The starting design was a nanobody directed at the C-terminal domain of a Lactobacillus beta-galactosidase.

Target sequence: MPNLAKFNSRVSIQIRKNKLEKYWFVQNFSDKEEKIELSCELVNLLEDVKDKGTVSLKPFESKVYTLCR

Starting nanobody: QVQLVESGGGLVQAGGSLTLSCVASGRTRAISTMGWFRQAPGKEREFVAAIRLSDGATNYADSVKGRFTISRDDAKNTVYLQMNSLKPEETAVYYCAAAYTDETLRDEDDYAYWGQGTQVTVSS

Predicted starting complex, target first:
Amino acid sequence: MPNLAKFNSRVSIQIRKNKLEKYWFVQNFSDKEEKIELSCELVNLLEDVKDKGTVSLKPFESKVYTLCR
Amino acid sequence: QVQLVESGGGLVQAGGSLTLSCVASGRTRAISTMGWFRQAPGKEREFVAAIRLSDGATNYADSVKGRFTISRDDAKNTVYLQMNSLKPEETAVYYCAAAYTDETLRDEDDYAYWGQGTQVTVSS
Repeated sequence: MPNLAKFNSRVSIQIRKNKLEKYWFVQNFSDKEEKIELSCELVNLLEDVKDKGTVSLKPFESKVYTLCR
Repeated sequence: QVQLVESGGGLVQAGGSLTLSCVASGRTRAISTMGWFRQAPGKEREFVAAIRLSDGATNYADSVKGRFTISRDDAKNTVYLQMNSLKPEETAVYYCAAAYTDETLRDEDDYAYWGQGTQVTVSS
């Protein structure tokens, strides 16, 4: 199962899904760089690329992920 | 890495009460949601209750609303499930689960860590 991990409470991860789609909304609420870990390759919707492994978020940055097709 | 250990299970008569505890240890600072699931013999594991740790928002399965209460003690990294008016059909292994998500999701696939389970037996 695809999953996202974070390392502190300054990063928020929210899921929206239906029977066809699943989205992860990731927000960095801190003034420092924060990291998340992706369990598998996911589509980074805002940047139109695929990310995997450890991903950084700039201060106050948001990212949106969905499943690869 | 997070470890979850349940306790408080046991034998109780129908109509009785029981409190389950789940202690989280390890890298718990990033855990944003904790919940309880249960699995009766021969059945699929089902959602019971969850709590979002940031604001205490709760979510309950319809079958337990009004009888079960999930709560937390942040200082002890502990979540509780108070079970009142227990019914024989609530006999099951109760599992504690934890997630990185800031939502009280009902889907077990969205939870990253699981305890070993504690047996609850409700006798008629």

Residues are numbered sequentially along each chain, not by an antibody scheme. All structures and binding outcomes here were computed, and none was measured.

The nanobody's CDR1 lay against a target loop, with A30 packing on K6, F7 and N8, and S32 hydrogen-bonding to K6. In CDR3, Y100 rested on the same loop, while T101, D102 and E103 followed the target strand from S12 to R16. Further along, the nanobody's D107 and D110 met target lysines, and D109 touched the target's M1.

## Candidate 1

The substitutions were A30→E, D107→S and A112→L. A30 had packed on the target loop, D107 had formed a salt bridge with target K17, and A112 had grazed target N3. The result was a far poorer predicted binder, with no reliable pose. Crowding at position 30 or the lost charge pair could be responsible.

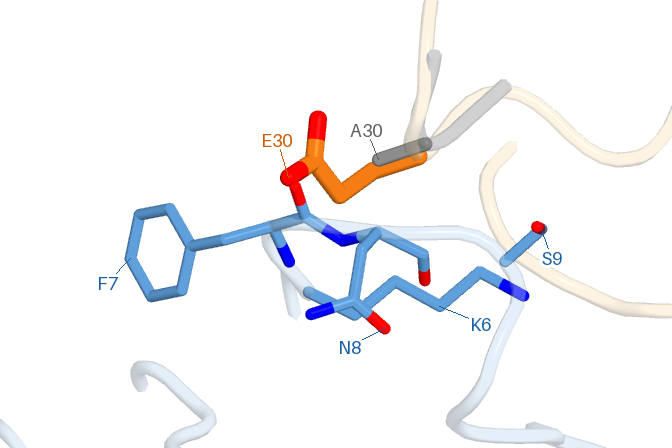
A30→E overlaid on the earlier pose near target K6, F7 and N8, with the old side chain gray, the new one orange and target residues blue. Only one of the repeated predictions is pictured each time, with dashes for its possible hydrogen bonds; some don't hold up in repeat predictions, and the text doesn't count them.

## Candidate 2

Y100→A removed the ring that lay against target A5 and K6. This alone gave a far poorer predicted binder, which the model could not place with confidence. Alanine is probably too small to cover that surface.

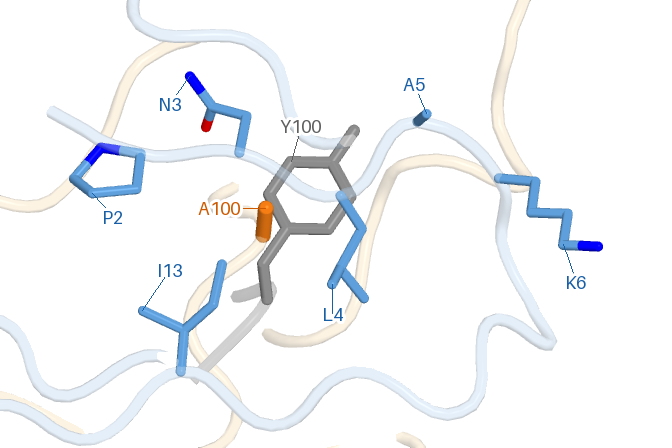
Y100→A with target A5, K6 and their neighbors.

## Candidate 3

Y100→R put a long, cationic side chain in place of the same ring on target A5 and K6. It too was a far poorer predicted binder, without a dependable pose. Since neither alanine nor arginine served, the site seems to favor tyrosine's broad, flat shape.

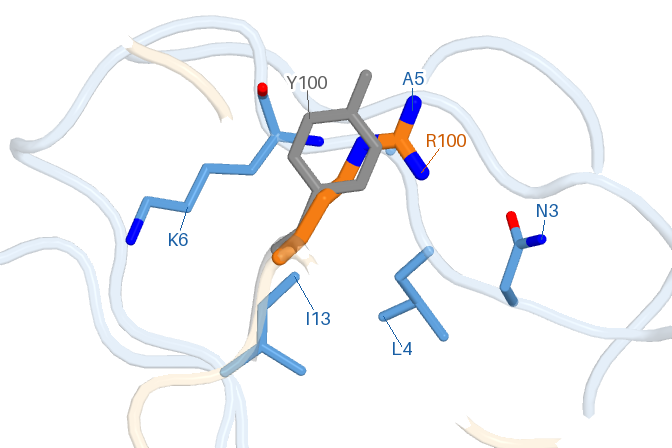
Y100→R with target L4, A5 and K6.

## Candidate 4

R27→Y changed a CDR1 residue with no lasting target contact. E103→D shortened an acid that packed on target Q14 and paired with R16. Together they made a better predicted binder, which became the best design so far.

Y27 packed on target F7 and hydrogen-bonded to its backbone. D103 kept the glutamate's contacts and added a hydrogen bond to the backbone of target I15, perhaps because its carboxylate sat closer to the strand. Either substitution could have supplied the gain.

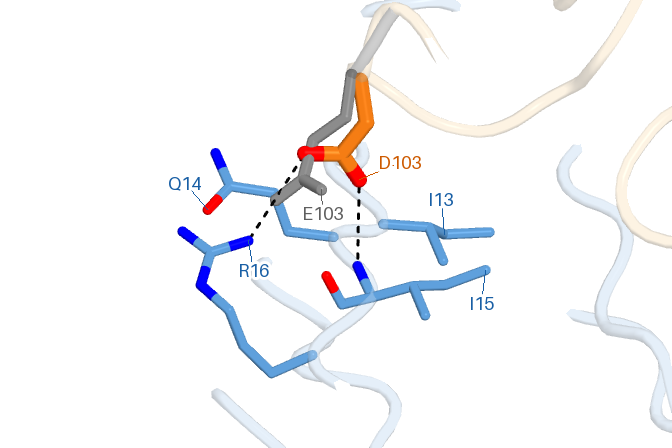
E103→D with target Q14, I15 and R16.

## Candidate 5

Next came R29→F, A30→K and D102→Y. R29 had brushed target F7, N8 and S9, beside A30. D102 had formed a salt bridge with target K6 and hydrogen bonds with S12 and the I13 backbone. The candidate was a far poorer predicted binder, and its placement was uncertain. Tyrosine could not keep the salt bridge, and lysine at 30 may have been repelled by target K6.

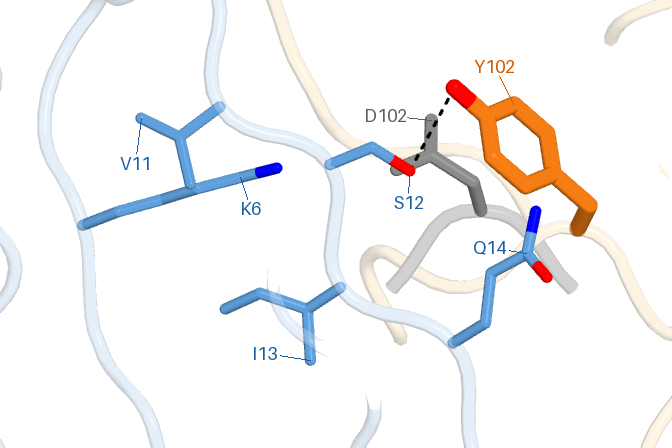
D102→Y with target K6, S12 and I13.

## Candidate 6

This candidate combined Y27→F, R29→T and D110→E. Y27 had bonded to target F7, R29 had skimmed the loop, and D110 had packed on target I15 while pairing with K17 and K22. Conservative as two of these substitutions were, they came with a far poorer predicted binder and no trustworthy pose. The missing hydroxyl or the longer acid may have mattered.

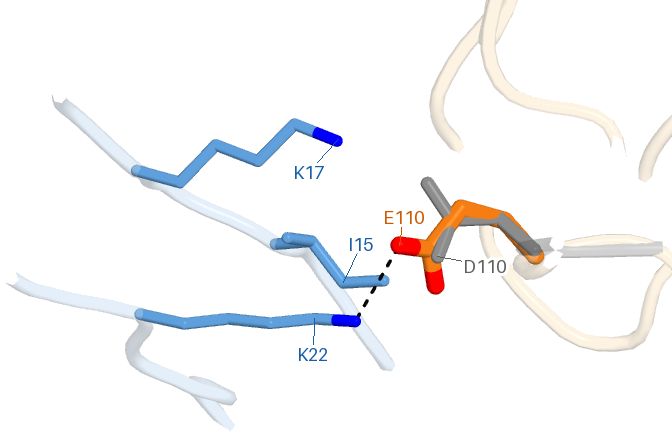
D110→E with target I15, K17 and K22.

## Candidate 7

A30→S added a hydroxyl against the target loop, and T101→I enlarged a residue packing on target I13 and I15. The pair produced a far poorer predicted binder.

S30 gained a hydrogen bond to the target K6 backbone, and I101 extended its packing to Q14. However, Y100 lost its backbone hydrogen bond to K6, and D103 lost its hold on Q14 and I15. The local gains apparently came at the expense of neighboring contacts.

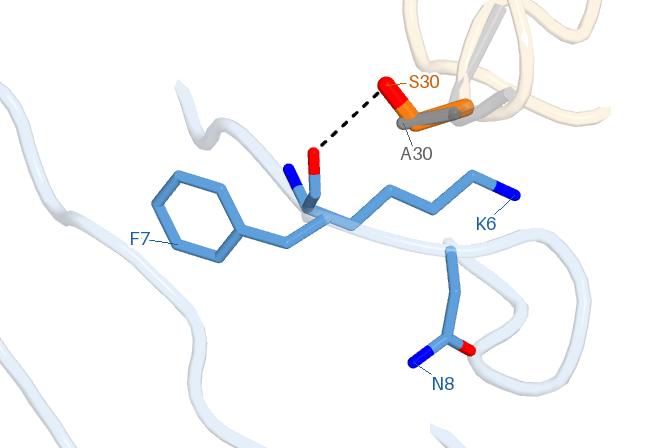
A30→S with target K6, F7 and N8.

## Candidate 8

Y100→N, D102→T and D103→F altered the ring on target A5 and K6, the acid bonded to K6 and S12, and the acid paired with R16. A far poorer predicted binder resulted, with no settled pose. Giving up the ring and both charges at once probably removed much of CDR3's grip.

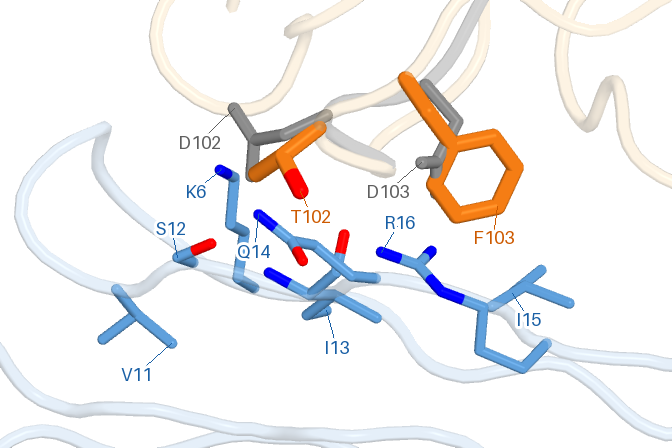
D103→F and D102→T overlaid on the earlier pose, with target K6, S12, Q14 and R16.

## Candidate 9

R29→D reversed the charge of a residue that only lightly touched target F7, N8 and S9. This single substitution made a better predicted binder and was carried forward.

D29 packed on target N8 and hydrogen-bonded to the S9 backbone through both its own backbone and its side chain. A short carboxylate is well suited to accepting a bond from a loop amide, and removing a positive charge may also have helped on this basic surface.

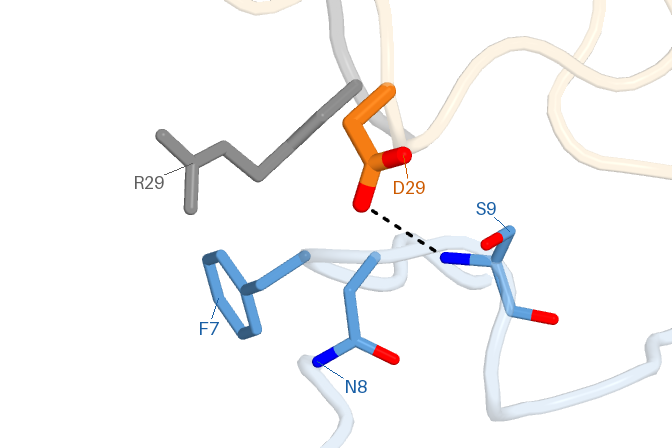
R29→D with target F7, N8 and S9.

## Candidate 10

The substitutions were T101→Y, D103→W and L105→I. T101 had packed on target I13 and I15, D103 had engaged Q14, I15 and R16, and L105 had rested on I15. The combination was a better predicted binder, and all three were kept.

Y101 packed among target L4, I13, I15 and W24, and hydrogen-bonded to N3, W24 and the L4 backbone. Neither W103 nor I105 held a lasting contact, and Y100 lost its backbone bond to target K6. The contacts suggest that tyrosine, filling a hydrophobic patch with polar edges, outweighed these losses, although it was not tested alone.

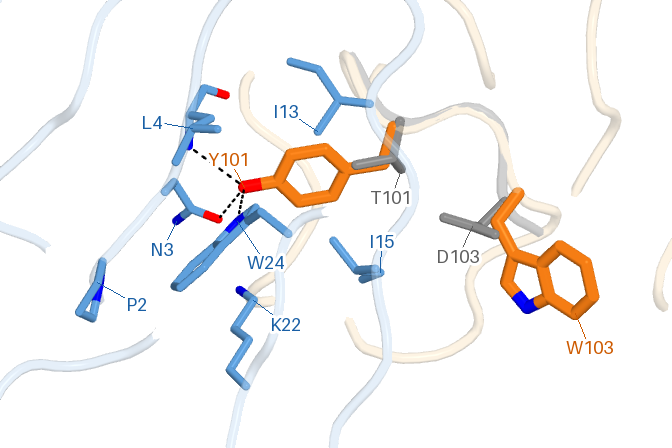
T101→Y and D103→W with target N3, L4, I13, I15 and W24.

## Candidate 11

D102→S was paired with D109→E. D102 now hydrogen-bonded to target S12 and the I13 backbone, while D109 packed on M1 and bonded to N3 through its backbone. This was a far poorer predicted binder, for which no convincing pose emerged. Serine can still form hydrogen bonds and glutamate keeps the charge, so exact side-chain geometry may matter at one or both sites.

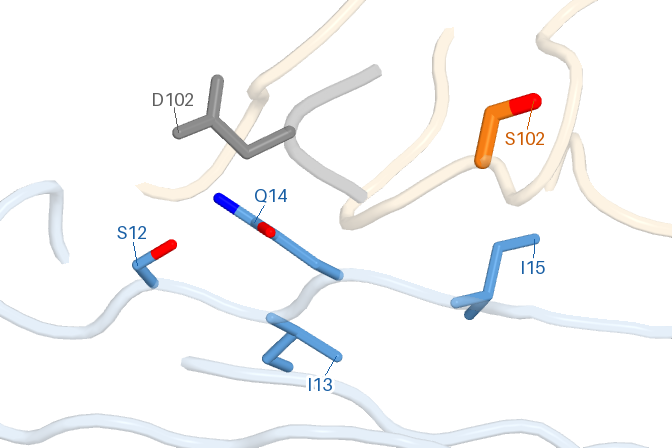
D102→S overlaid on the earlier pose, with target S12 and I13.

## Candidate 12

Y100→V and Y101→K replaced the adjacent rings, one on target A5 and K6, the other in the patch around W24. Without them the nanobody was a far poorer predicted binder and could not be placed reliably. Valine covers less surface, and lysine would bring a charge among hydrophobic residues.

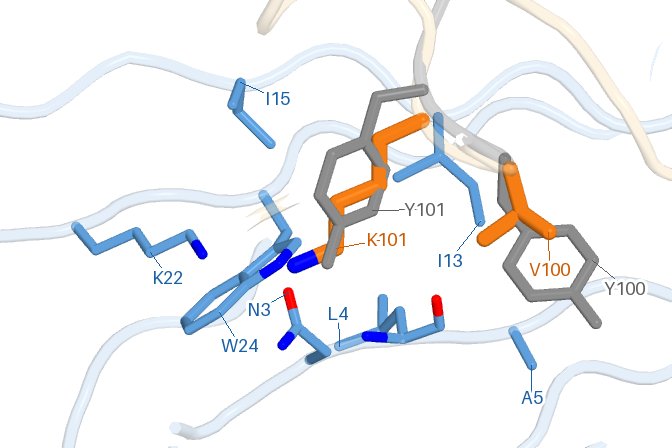
Y101→K and Y100→V overlaid on the earlier pose, with target A5, I13, I15 and W24.

## Candidate 13

Y100→W and Y101→F exchanged those same rings for other aromatics, while D102→T changed the hydrogen-bond partner of target S12. The outcome was a far poorer predicted binder with an unresolved pose. Aromatic character may not be enough at these sites, though the loss of D102 could also explain the result.

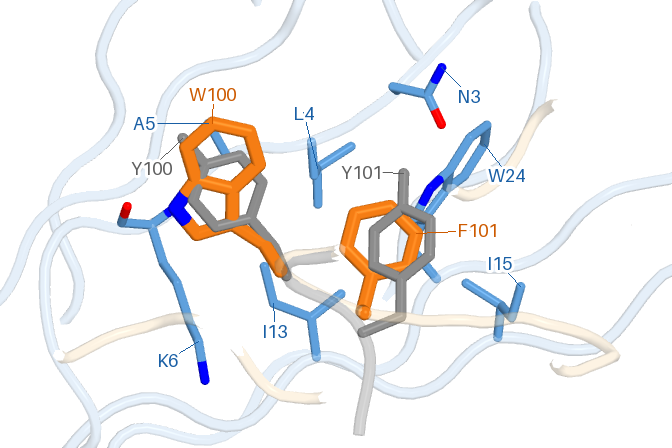
Y101→F and Y100→W overlaid on the earlier pose, with target N3, A5, K6 and W24.

## Candidate 14

Y101→N, D102→L and D110→E changed the residues facing the target's W24 patch, S12, and the K17 and K22 pair, respectively. They yielded a far poorer predicted binder, lacking a credible pose. Lost packing, a lost hydrogen bond and altered salt-bridge reach are all plausible causes.

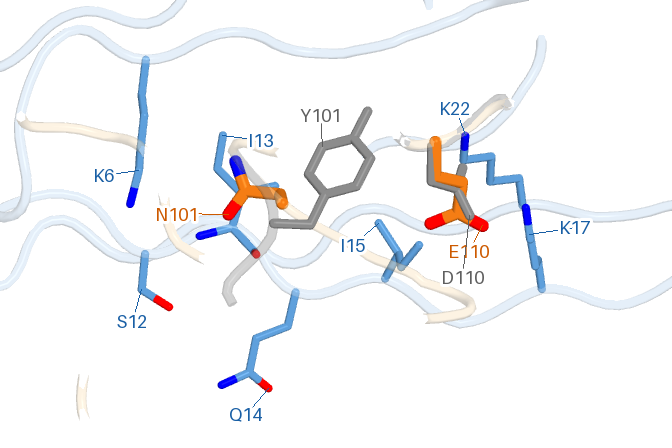
Y101→N and D110→E overlaid on the earlier pose, with target I13, I15, K17 and K22.

## Candidate 15

Y101→N was then made alone, at the ring lying among target L4, I13, I15 and W24. It was enough to give a far poorer predicted binder, again with no firm placement. Asparagine can hydrogen-bond, but it probably neither fills the patch nor reaches the tyrosine's polar partners.

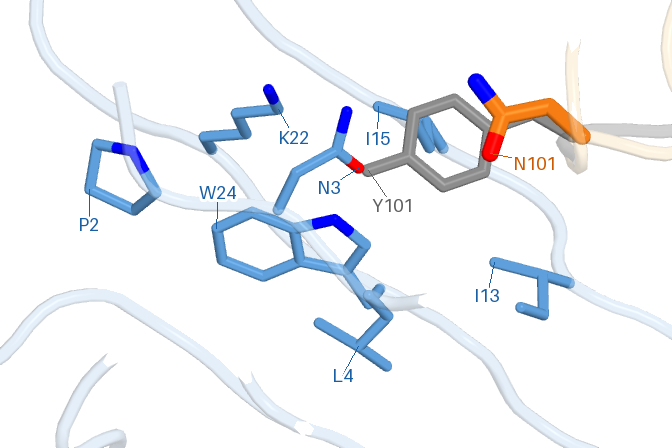
Y101→N with target N3, L4, I13, I15 and W24.

## Candidate 16

W103→D returned aspartate to a position where tryptophan had no persistent target contact. The candidate was a better predicted binder and took over as the best design so far.

D103 again packed on target Q14, hydrogen-bonded to the I15 backbone and formed a salt bridge with R16. The tryptophan had evidently been a cost within candidate 10. An improved combination can contain an unfavorable substitution.

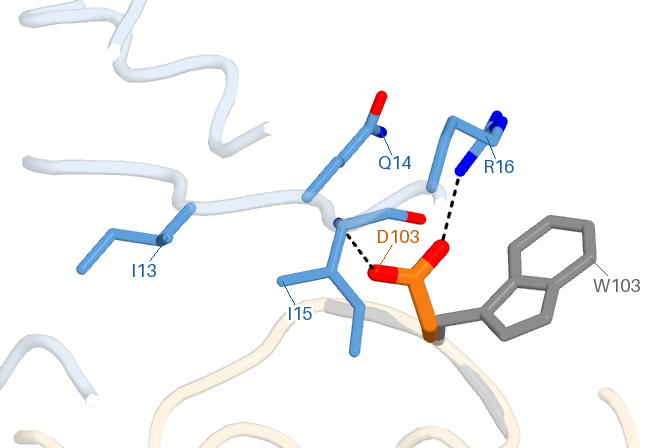
W103→D with target Q14, I15 and R16.

## Candidate 17

D29→E lengthened the acid that packed on target N8 and bonded to S9. Y101→F removed the hydroxyl from the ring in the W24 patch. This gave a far poorer predicted binder.

E29 made no steady contact. F101 still packed on target I13, I15 and W24, but lost L4 and the tyrosine's hydrogen bonds. Elsewhere, D107 stopped packing on target K17, and D109 lost its backbone bond to N3. Both the short acid and the hydroxyl plausibly mattered, but their effects were not separated.

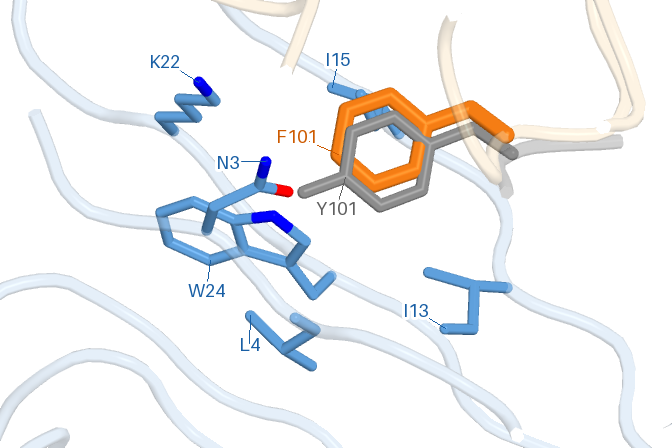
Y101→F with target N3, L4, I13, I15 and W24.

## The final design

Candidate 16 was the best overall, carrying R27→Y, R29→D, T101→Y, E103→D and L105→I. It was a far better predicted binder than the starting design, with a confidently modelled interface.

Final nanobody: QVQLVESGGGLVQAGGSLTLSCVASGYTDAISTMGWFRQAPGKEREFVAAIRLSDGATNYADSVKGRFTISRDDAKNTVYLQMNSLKPEETAVYYCAAAYYDDTIRDEDDYAYWGQGTQVTVSS

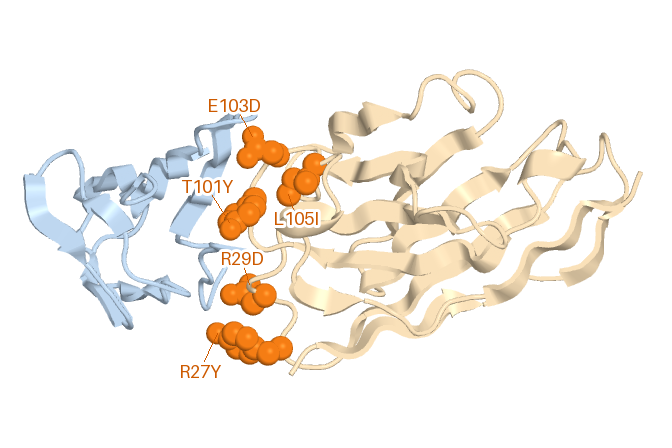
The final complex, with the target pale blue, the nanobody pale orange and side chains that differ from the start as orange spheres.

## What this target wants

The predictions favor two adjacent tyrosines in CDR3. Y100 covers target A5 and K6, while Y101 fills the patch formed by L4, I13, I15 and W24 and hydrogen-bonds at its rim. Around them, they favor short acids: D102 at target S12, D103 at R16, and D107 and D110 at the lysines, with D109 beside M1. In CDR1, they favor D29 at target S9, supported by Y27 on F7, a small A30 against the loop and S32 at K6.

Single substitutions argue against alanine or arginine at 100, asparagine at 101, tryptophan at 103 and arginine at 29. Evidence from combinations is less certain, but it discourages replacing D102, enlarging A30, removing the Y101 hydroxyl or lengthening the interface aspartates to glutamate.